# A helical minibinder against a TetR/AcrR family protein

The target was a TetR/AcrR family transcriptional regulator C-terminal domain-containing protein from Actinomycetes, possibly a single domain of it: MAGGWRPRLEVWARACWEEYRRRPWMVAATGMRRQLMGPRQLAWLDSAFAALSDTGLAYAQQHAAFLLLVGHVRGLAQQLVDDDEEGREEWNRLTADVWARHGDRFPALTAAIAGGAFAPRAGDPLDFGLERILDGVAAQIERG

The starting design was a 64-residue minibinder: SVLERMKELYAETDDEVTAESAEDLIDDYEDFMEALGGEENEIIEENFRKKLDILLEYVRKKRR

This is the structural model for those sequences.
């Protein structure tokens, strides 16, 4: 955790993820058009810019990196809003009905379903996307 | 209204996290209202009414 931009953003993204787990209502609240940000939300934004401040990225790129990270976290957190086993089972049944009738039209999706793309994943759901985003940010910083 | 939602949340929250969330929203609302000298502003009112509605709905759903 030595002062580098990458460990700081990793801590930041995981803290953001934990806040959504504790406060699932925030997924809808932070998705509002033209949300007014209070001091706590501004502190979150400030800490992301602070982590990237010495990297040489333009400020627009720093903001874009922030948007990628928060978008990933929020997208995953949306699944916490509907963590109802009964709803999940009905969704699976309806989805299977659609694939049974139309699967020939969607061969890539059919293969992905068969390969377990939509099965529950072991491990932290944040990791893959977080590492991919941070790899891309690192590549951009090295280019500069 | 924002005031009615605040009263409902105060009466209905019974766990620490949602009580903190309600207090945080109210603090933010009051900070924006103070900046405008206490005068009503439709953007502020709509924004915070929606946030409080979302939290209240969550509190009620959680209690079922």
């Amino acid at each position: 955790m030595a002062g580098g931009w990458r460990p700081r953003l990793e801590v930041w993204a995981r803290a953001c993820w934990e806040e959504y787990r504790r406060r699932p209502w925030m997924v809808a609240a932070t998705g509002m058009r033209r949300q007014l940000m209070g001091p706590r939300q501004l502190a979150w934004l400030d800490s992301a810019f602070a982590a990237l401040s010495d990297t040489g990225l333009a400020y627009a790129q720093q903001h874009a990196a922030f948007l990628l990270l928060v978008g990933h976290v929020r997208g995953l957190a949306q699944q916490l809003v509907d963590d109802d086993e009964e709803g999940r089972e009905e969704w699976n049944r309806l989805t299977a009905d659609v694939w049974a009738r139309h699967g020939d039209r969607f061969p890539a999706l059919t293969a992905a379903i068969a390969g377990g793309a939509f099965a529950p994943r072991a491990g932290d759901p944040l990791d893959f996307g977080l590492e991919r985003i941070l790899d891309g940010v690192a590549a951009q910083i090295e280019r500069g | 209204s924002v005031l009615e939602r605040m009263k409902e949340l105060y009466a209905e929250t019974d766990d620490e996290v949602t009580a903190e969330s309600a207090e945080d929203l109210i603090d933010d609302y009051e900070d924006f209202m103070e900046a405008l000298g206490g005068e009503e502003n439709e953007i502020i009112e709509e924004n915070f009414r929606k946030k409080l509605d979302i939290l209240l709905e969550y509190v009620r759903k959680k209690r079922r």

The site ran from R22 to Q41 of the target. Helical P24, W25, A28 and A29 formed a nonpolar patch, followed by a loop carrying M32 and R34 to G38, with arginines at either end of the site. The binder's second helix faced those arginines, W25 and the loop, while its third lay along the patch and the loop.

All structures and outcomes here were computed, and none was measured. Each candidate was built on and compared with the baseline, the best design up to that point. Changes always refer to binder residues.

## The nonpolar patch and its charged rim

L25P/F32L/L55K ranked far lower than the starting design and was discarded. Binder L25 and L55 had flanked target W25, and F32 had rested against target L36 and M37. The new complex could not be modelled with confidence. Proline lacks the amide hydrogen that a helix needs, so L25P may have disturbed the fold as well as the contact.

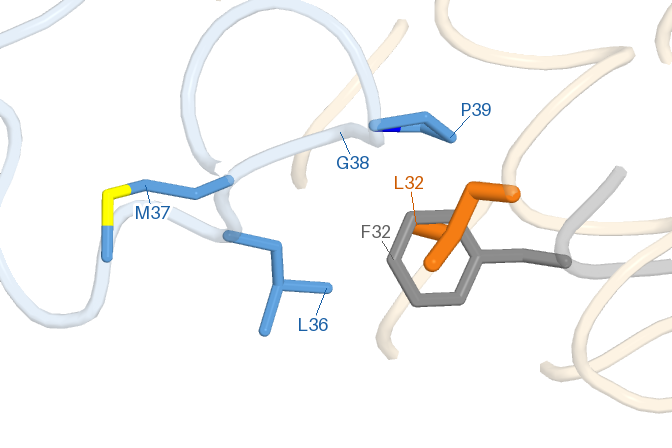
F32L beside target L36, M37, G38 and P39, with the old side chain gray, the new one orange and target residues blue. Each close-up shows one of several predicted models, with close polar atoms joined by dashes; the text counts only contacts that most of the models share.

D24N/D31I outperformed the starting design in silico and became the baseline. Position 24 traded its salt bridge with target R40 for a backbone hydrogen bond to the same residue, while D28 supplied a salt bridge there. I31 settled against target P39, which the aspartate had only grazed. A branched hydrocarbon plausibly suited the proline ring better, although the two changes were not separated.

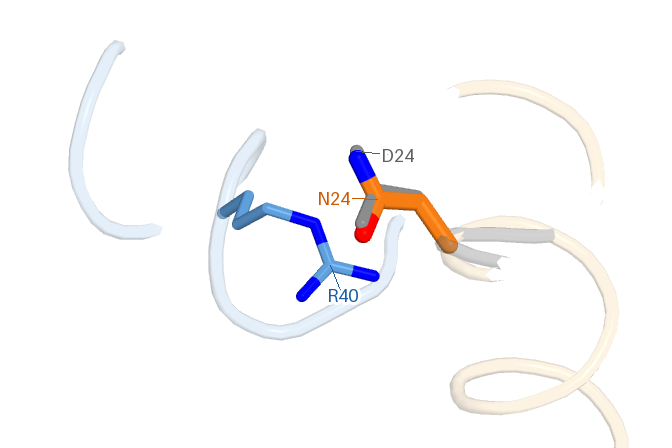
D24N beside target R40.

V17I/E20W/I54D was predicted to be severely damaging and was dropped. V17 had lain against target R22 and R23, E20 had paired with R23, and I54 had nestled among target W25, A28, A29 and M32. No reliable arrangement emerged. Burying a carboxylate in that nonpolar hollow was probably costly, on top of removing a charge partner for R23.

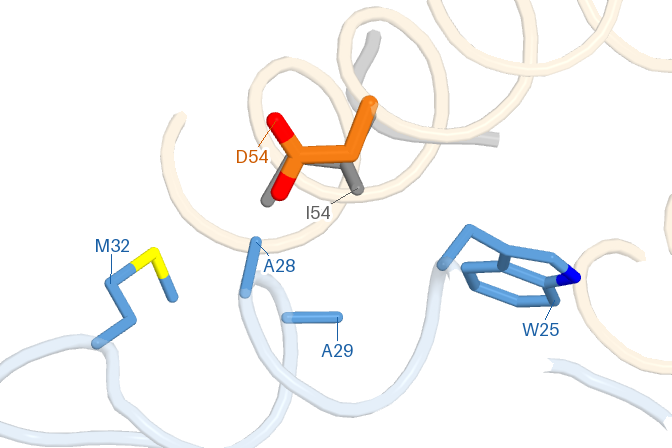
I54D among target W25, A28, A29 and M32.

D28K/Y58W also underperformed by a wide margin, leaving the baseline in place. D28 had touched target G38 and paired with R40, and Y58 had covered target P24 and W25. The binder's placement became uncertain. Lysine may have been repelled by R40, or the larger indole may have fitted poorly.

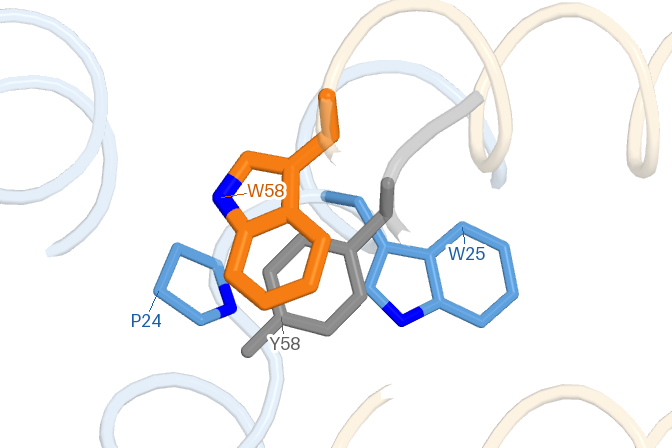
Y58W beside target P24 and W25.

N24E/D28E/I43L ranked much lower and was set aside. E24 formed salt bridges with target R23 and R40 but came close to the like charge of target E19. E28 scarcely reached R40, and L43 remained marginal to target L36. Binder N47 also lost part of its hold on the loop, suggesting that new ion pairs could not make up for a poorer overall fit.

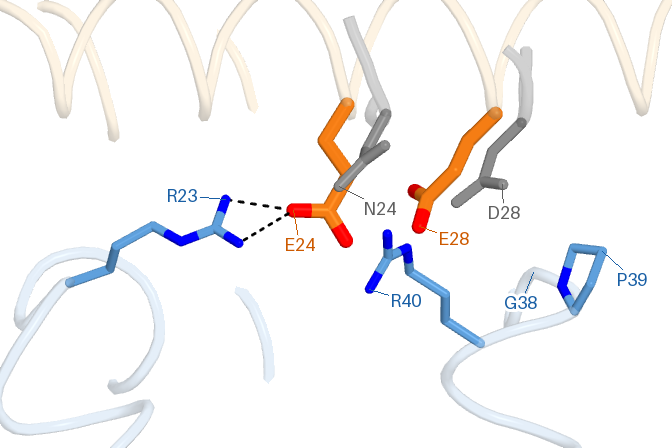
N24E and D28E with target R23, G38, P39 and R40.

## The loop from M32 to P39

D28S/N47M/K50T was predicted to impair binding sharply and was not kept. Besides removing the charge facing target R40, it replaced N47, whose amide had hydrogen-bonded to the backbone of target R34 and L36, and shortened K50, which had leaned on target M32. No dependable complex was obtained. Methionine cannot reproduce those hydrogen bonds, one likely contribution to the loss.

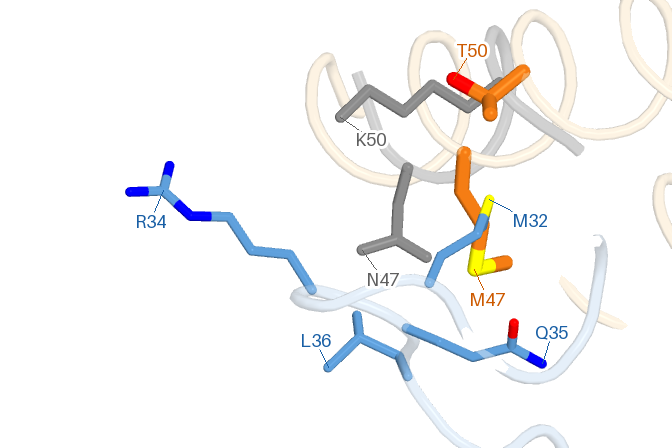
N47M and K50T with target M32, R34, Q35 and L36.

I31D/F48I ranked far below the baseline and was rejected. The restored aspartate still met target P39, but I48 lost the phenylalanine's contact with target L36. Binder D28 also withdrew from target G38, and F32 from M37. The nonpolar cover over the loop appeared to have loosened.

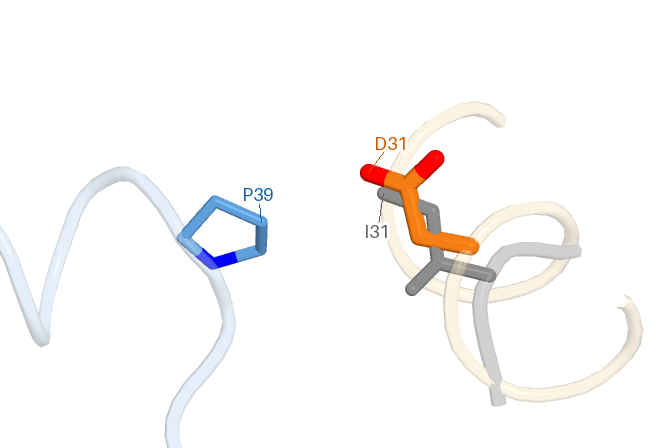
I31D beside target P39.

F32A/I43F/L55F underperformed in silico and was not adopted. A32 no longer reached target L36 or M37. F43 gained contact with target R34 and L36, and F55 stayed against W25. The missing ring at position 32 may have outweighed the one added at 43.

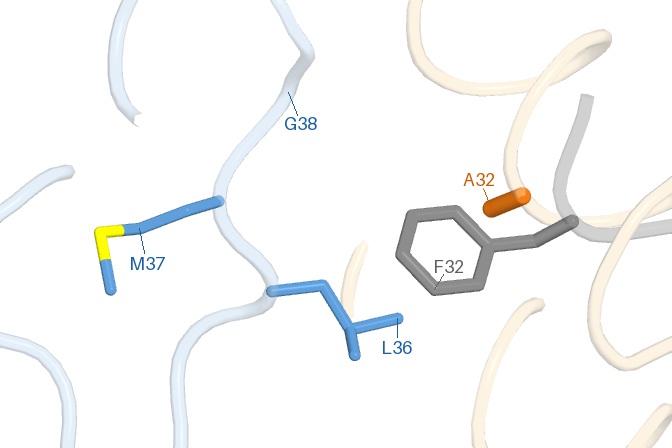
F32A beside target L36, M37 and G38.

## Around W25 and the arginines

E20K/I54V ranked lower, so the baseline stood. K20 gave up the salt bridge with target R23, as expected for a charge reversal. V54 retained target W25, A28 and A29 but fell short of M32, suggesting that even one carbon fewer left the hollow underfilled.

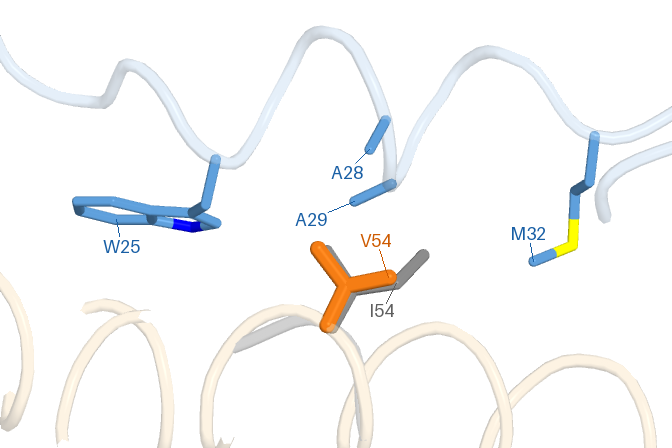
I54V among target W25, A28, A29 and M32.

S21D/E57D/R63A was predicted to be advantageous, and all three changes were carried forward. S21 had hydrogen-bonded to target R23 and touched W25. D21 lay against both, forming a salt bridge with the arginine and a hydrogen bond with the tryptophan. Positions 57 and 63 made no lasting target contact before or after, so D21 was the likeliest source of the gain, though it was not tested alone.

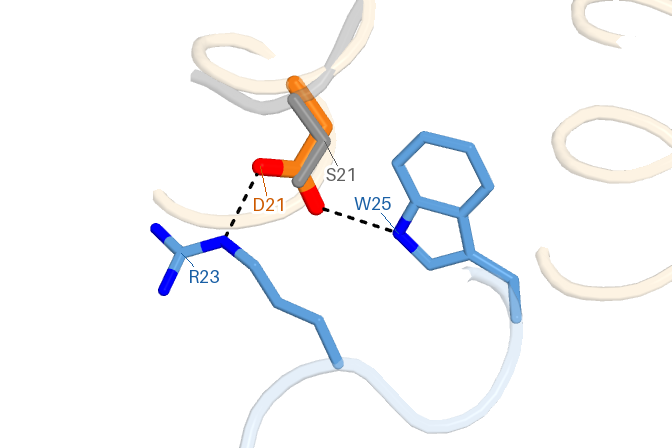
S21D beside target R23 and W25.

D21Y/N24K/F32V fell far down the ranking and was abandoned. It removed the carboxylate serving target R23 and W25, replaced a hydrogen-bond partner of R40 with a positive charge, and shrank the side chain over target L36 and M37. Any of these could have mattered, and the modelled complex was too uncertain to tell.

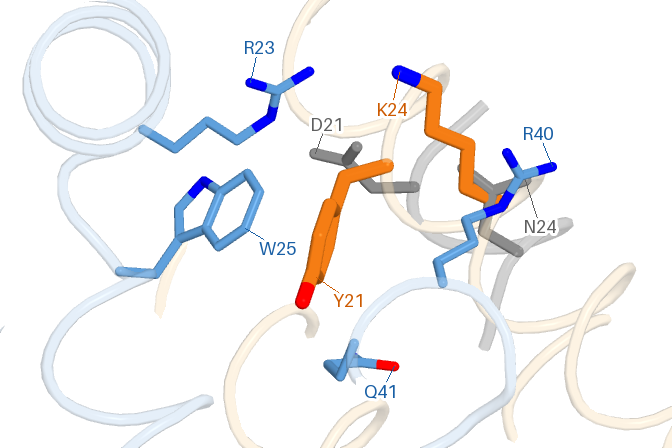
D21Y and N24K with target R23, W25, R40 and Q41.

F32Y/K50P/L55P was predicted to be highly damaging and went no further. Y32 kept target L36 but exchanged its nonpolar contact with M37 for a hydrogen bond to that residue's backbone. P50 and P55 still touched target M32 and W25, respectively, yet binder D21 and L25 both lost W25. Two prolines in the third helix had probably distorted the surface around it.

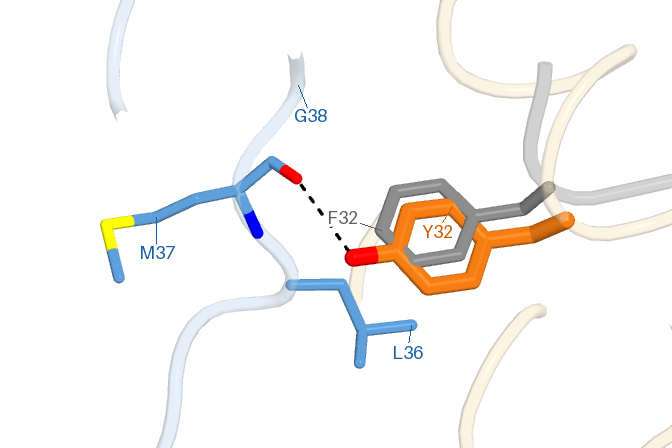
F32Y beside target L36, M37 and G38.

D21E/L25Q/F48G underperformed heavily and was discarded. E21 preserved the salt bridge with target R23 but not the hydrogen bond to W25, perhaps because it was too long. Q25 left W25, G48 lost target L36, and binder N47 no longer bonded to the backbone of target R34. Glycine may also have destabilized the third helix.

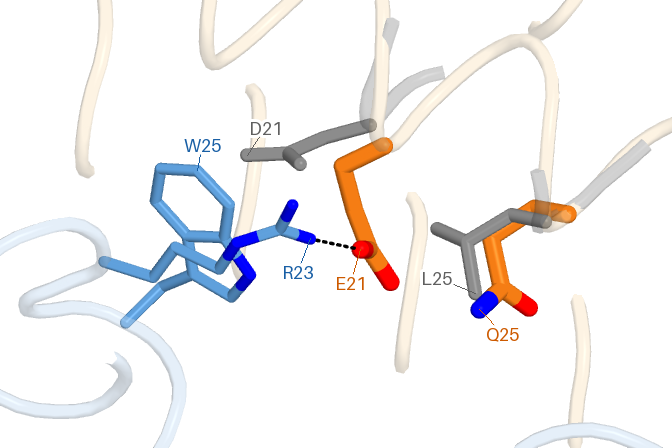
D21E and L25Q with target R23 and W25.

## The edges of the site

E12S/I43F ranked higher and became the baseline. Position 12, in the first helix, stayed clear of the target. Where I43 had only brushed target L36, F43 lay against both R34 and L36, although binder F48 lost its own contact with L36. The ring probably extended the cover over the loop, this time with F32 still present.

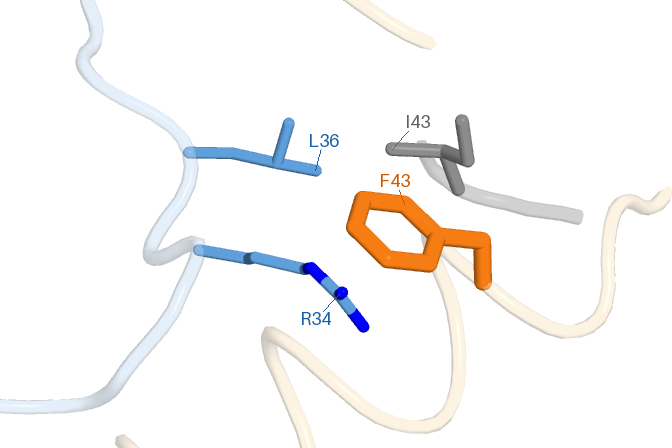
I43F beside target R34 and L36.

E20T/Y58I was predicted to impair binding greatly and was dropped. E20 had paired with target R22 and R23 in this baseline, whereas T20 hardly met R23. I58 kept target W25 but lost P24. Both replacements seemed too short for their predecessors' roles, and threonine also lacked the charge.

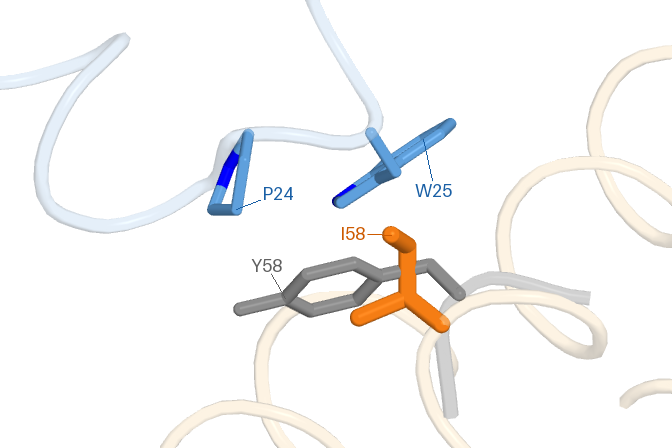
Y58I beside target P24 and W25.

K7R/V17Q/R64Q ranked lower and was not retained. Q17 kept the valine's contact with target R23 and added a hydrogen bond to the backbone of R22, while position 7 remained away from the target. Q64 lost the salt bridge that the terminal arginine had made with target D84, outside the main site, which may have offset any gain.

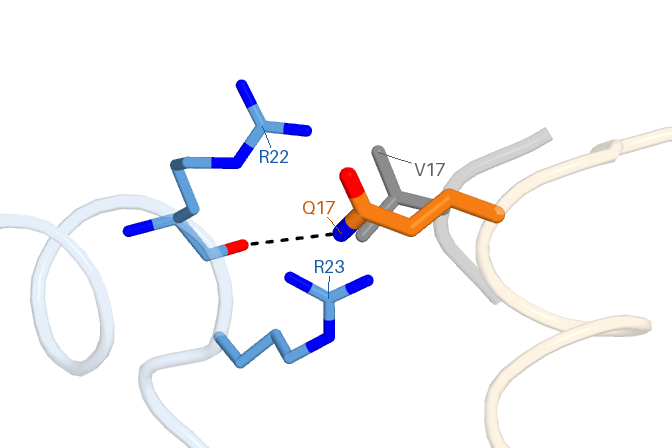
V17Q beside target R22 and R23.

V17D/D28E/F32Y substantially underperformed the baseline and was rejected. D17 paired with target R22 instead of lying against R23, and E28 touched G38 but lost the salt bridge to R40. Y32 again bonded to the backbone of target M37 in place of nonpolar contact. As before, the longer acid at 28 appeared poorly placed for R40.

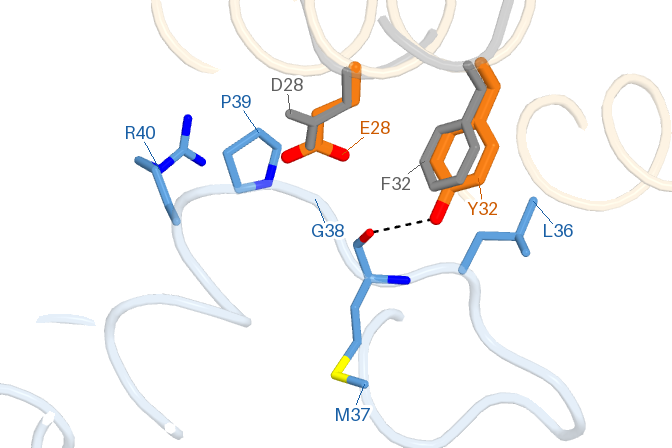
F32Y and D28E with target L36, M37, G38, P39 and R40.

V17Q/L36N/V59L was predicted to improve binding and was adopted. Q17 again hydrogen-bonded to the backbone of target R22 while lying against R23. Binder positions 36 and 59 had no persistent target contact, so any effect of theirs was presumably indirect. Since V17Q had also appeared in a lower-ranked candidate, the accompanying changes evidently mattered.

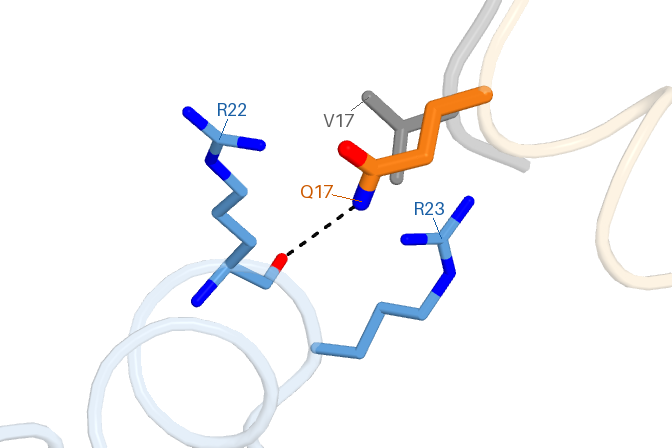
V17Q next to target R22 and R23.

F32A/L55K was predicted to be damaging and was not kept. A32 lost target M37 and only skimmed L36, while K55 stayed against W25, presumably through its hydrocarbon stem. The drop was smaller than with L25P/F32L/L55K, hinting that the proline had done much of the earlier harm, although the baselines and the residues at 32 differed.

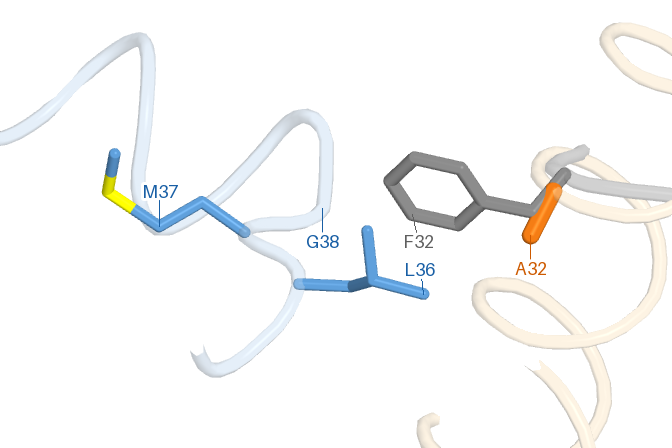
F32A next to target L36, M37 and G38.

## What the target favors

The best design carried E12S/V17Q/S21D/D24N/D31I/L36N/I43F/E57D/V59L/R63A. It ranked far above the starting design, and its interface was modelled with confidence.

Its sequence was: SVLERMKELYASTDDEQTAEDAENLIDDYEIFMEANGGEENEFIEENFRKKLDILLDYLRKKAR

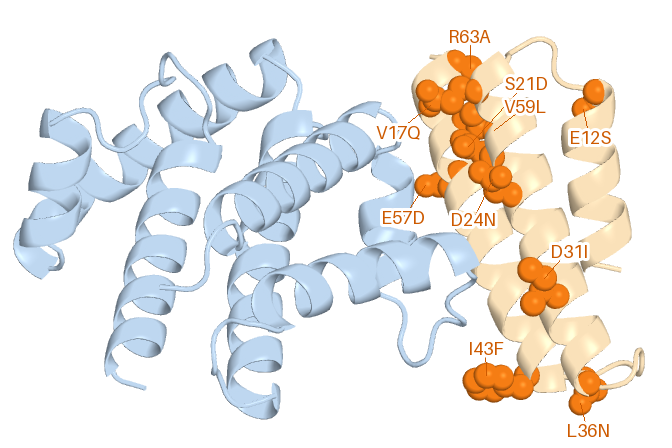
The whole final complex, with the target pale blue, the binder pale orange and side chains that differ from the start as orange spheres.

The predictions favored a nonpolar center, with binder L25, I54, L55 and Y58 surrounding target W25, I54 also reaching M32 and Y58 reaching P24. Along the target loop, they favored hydrophobic cover from binder I31, F32 and F43, an amide at 47 to bond with the backbone, and long lysines at 50 and 51 against M32.

At the rim, the preferred groups were polar and of the right length: binder E20 and D21 for target R23, with D21 also bonding to W25, and neutral N24 with the short acid D28 for R40. Q17 offered a hydrogen bond to the backbone of target R22.

Changes always came in groups, so individual assignments remain inferences. With that limit, the predictions argued against positive charges facing the arginines, longer acids at 21, 24 or 28, and an acid or a smaller residue at 54. They also disfavored proline or glycine within the binding helices, and every replacement tried for F32, F48 or Y58.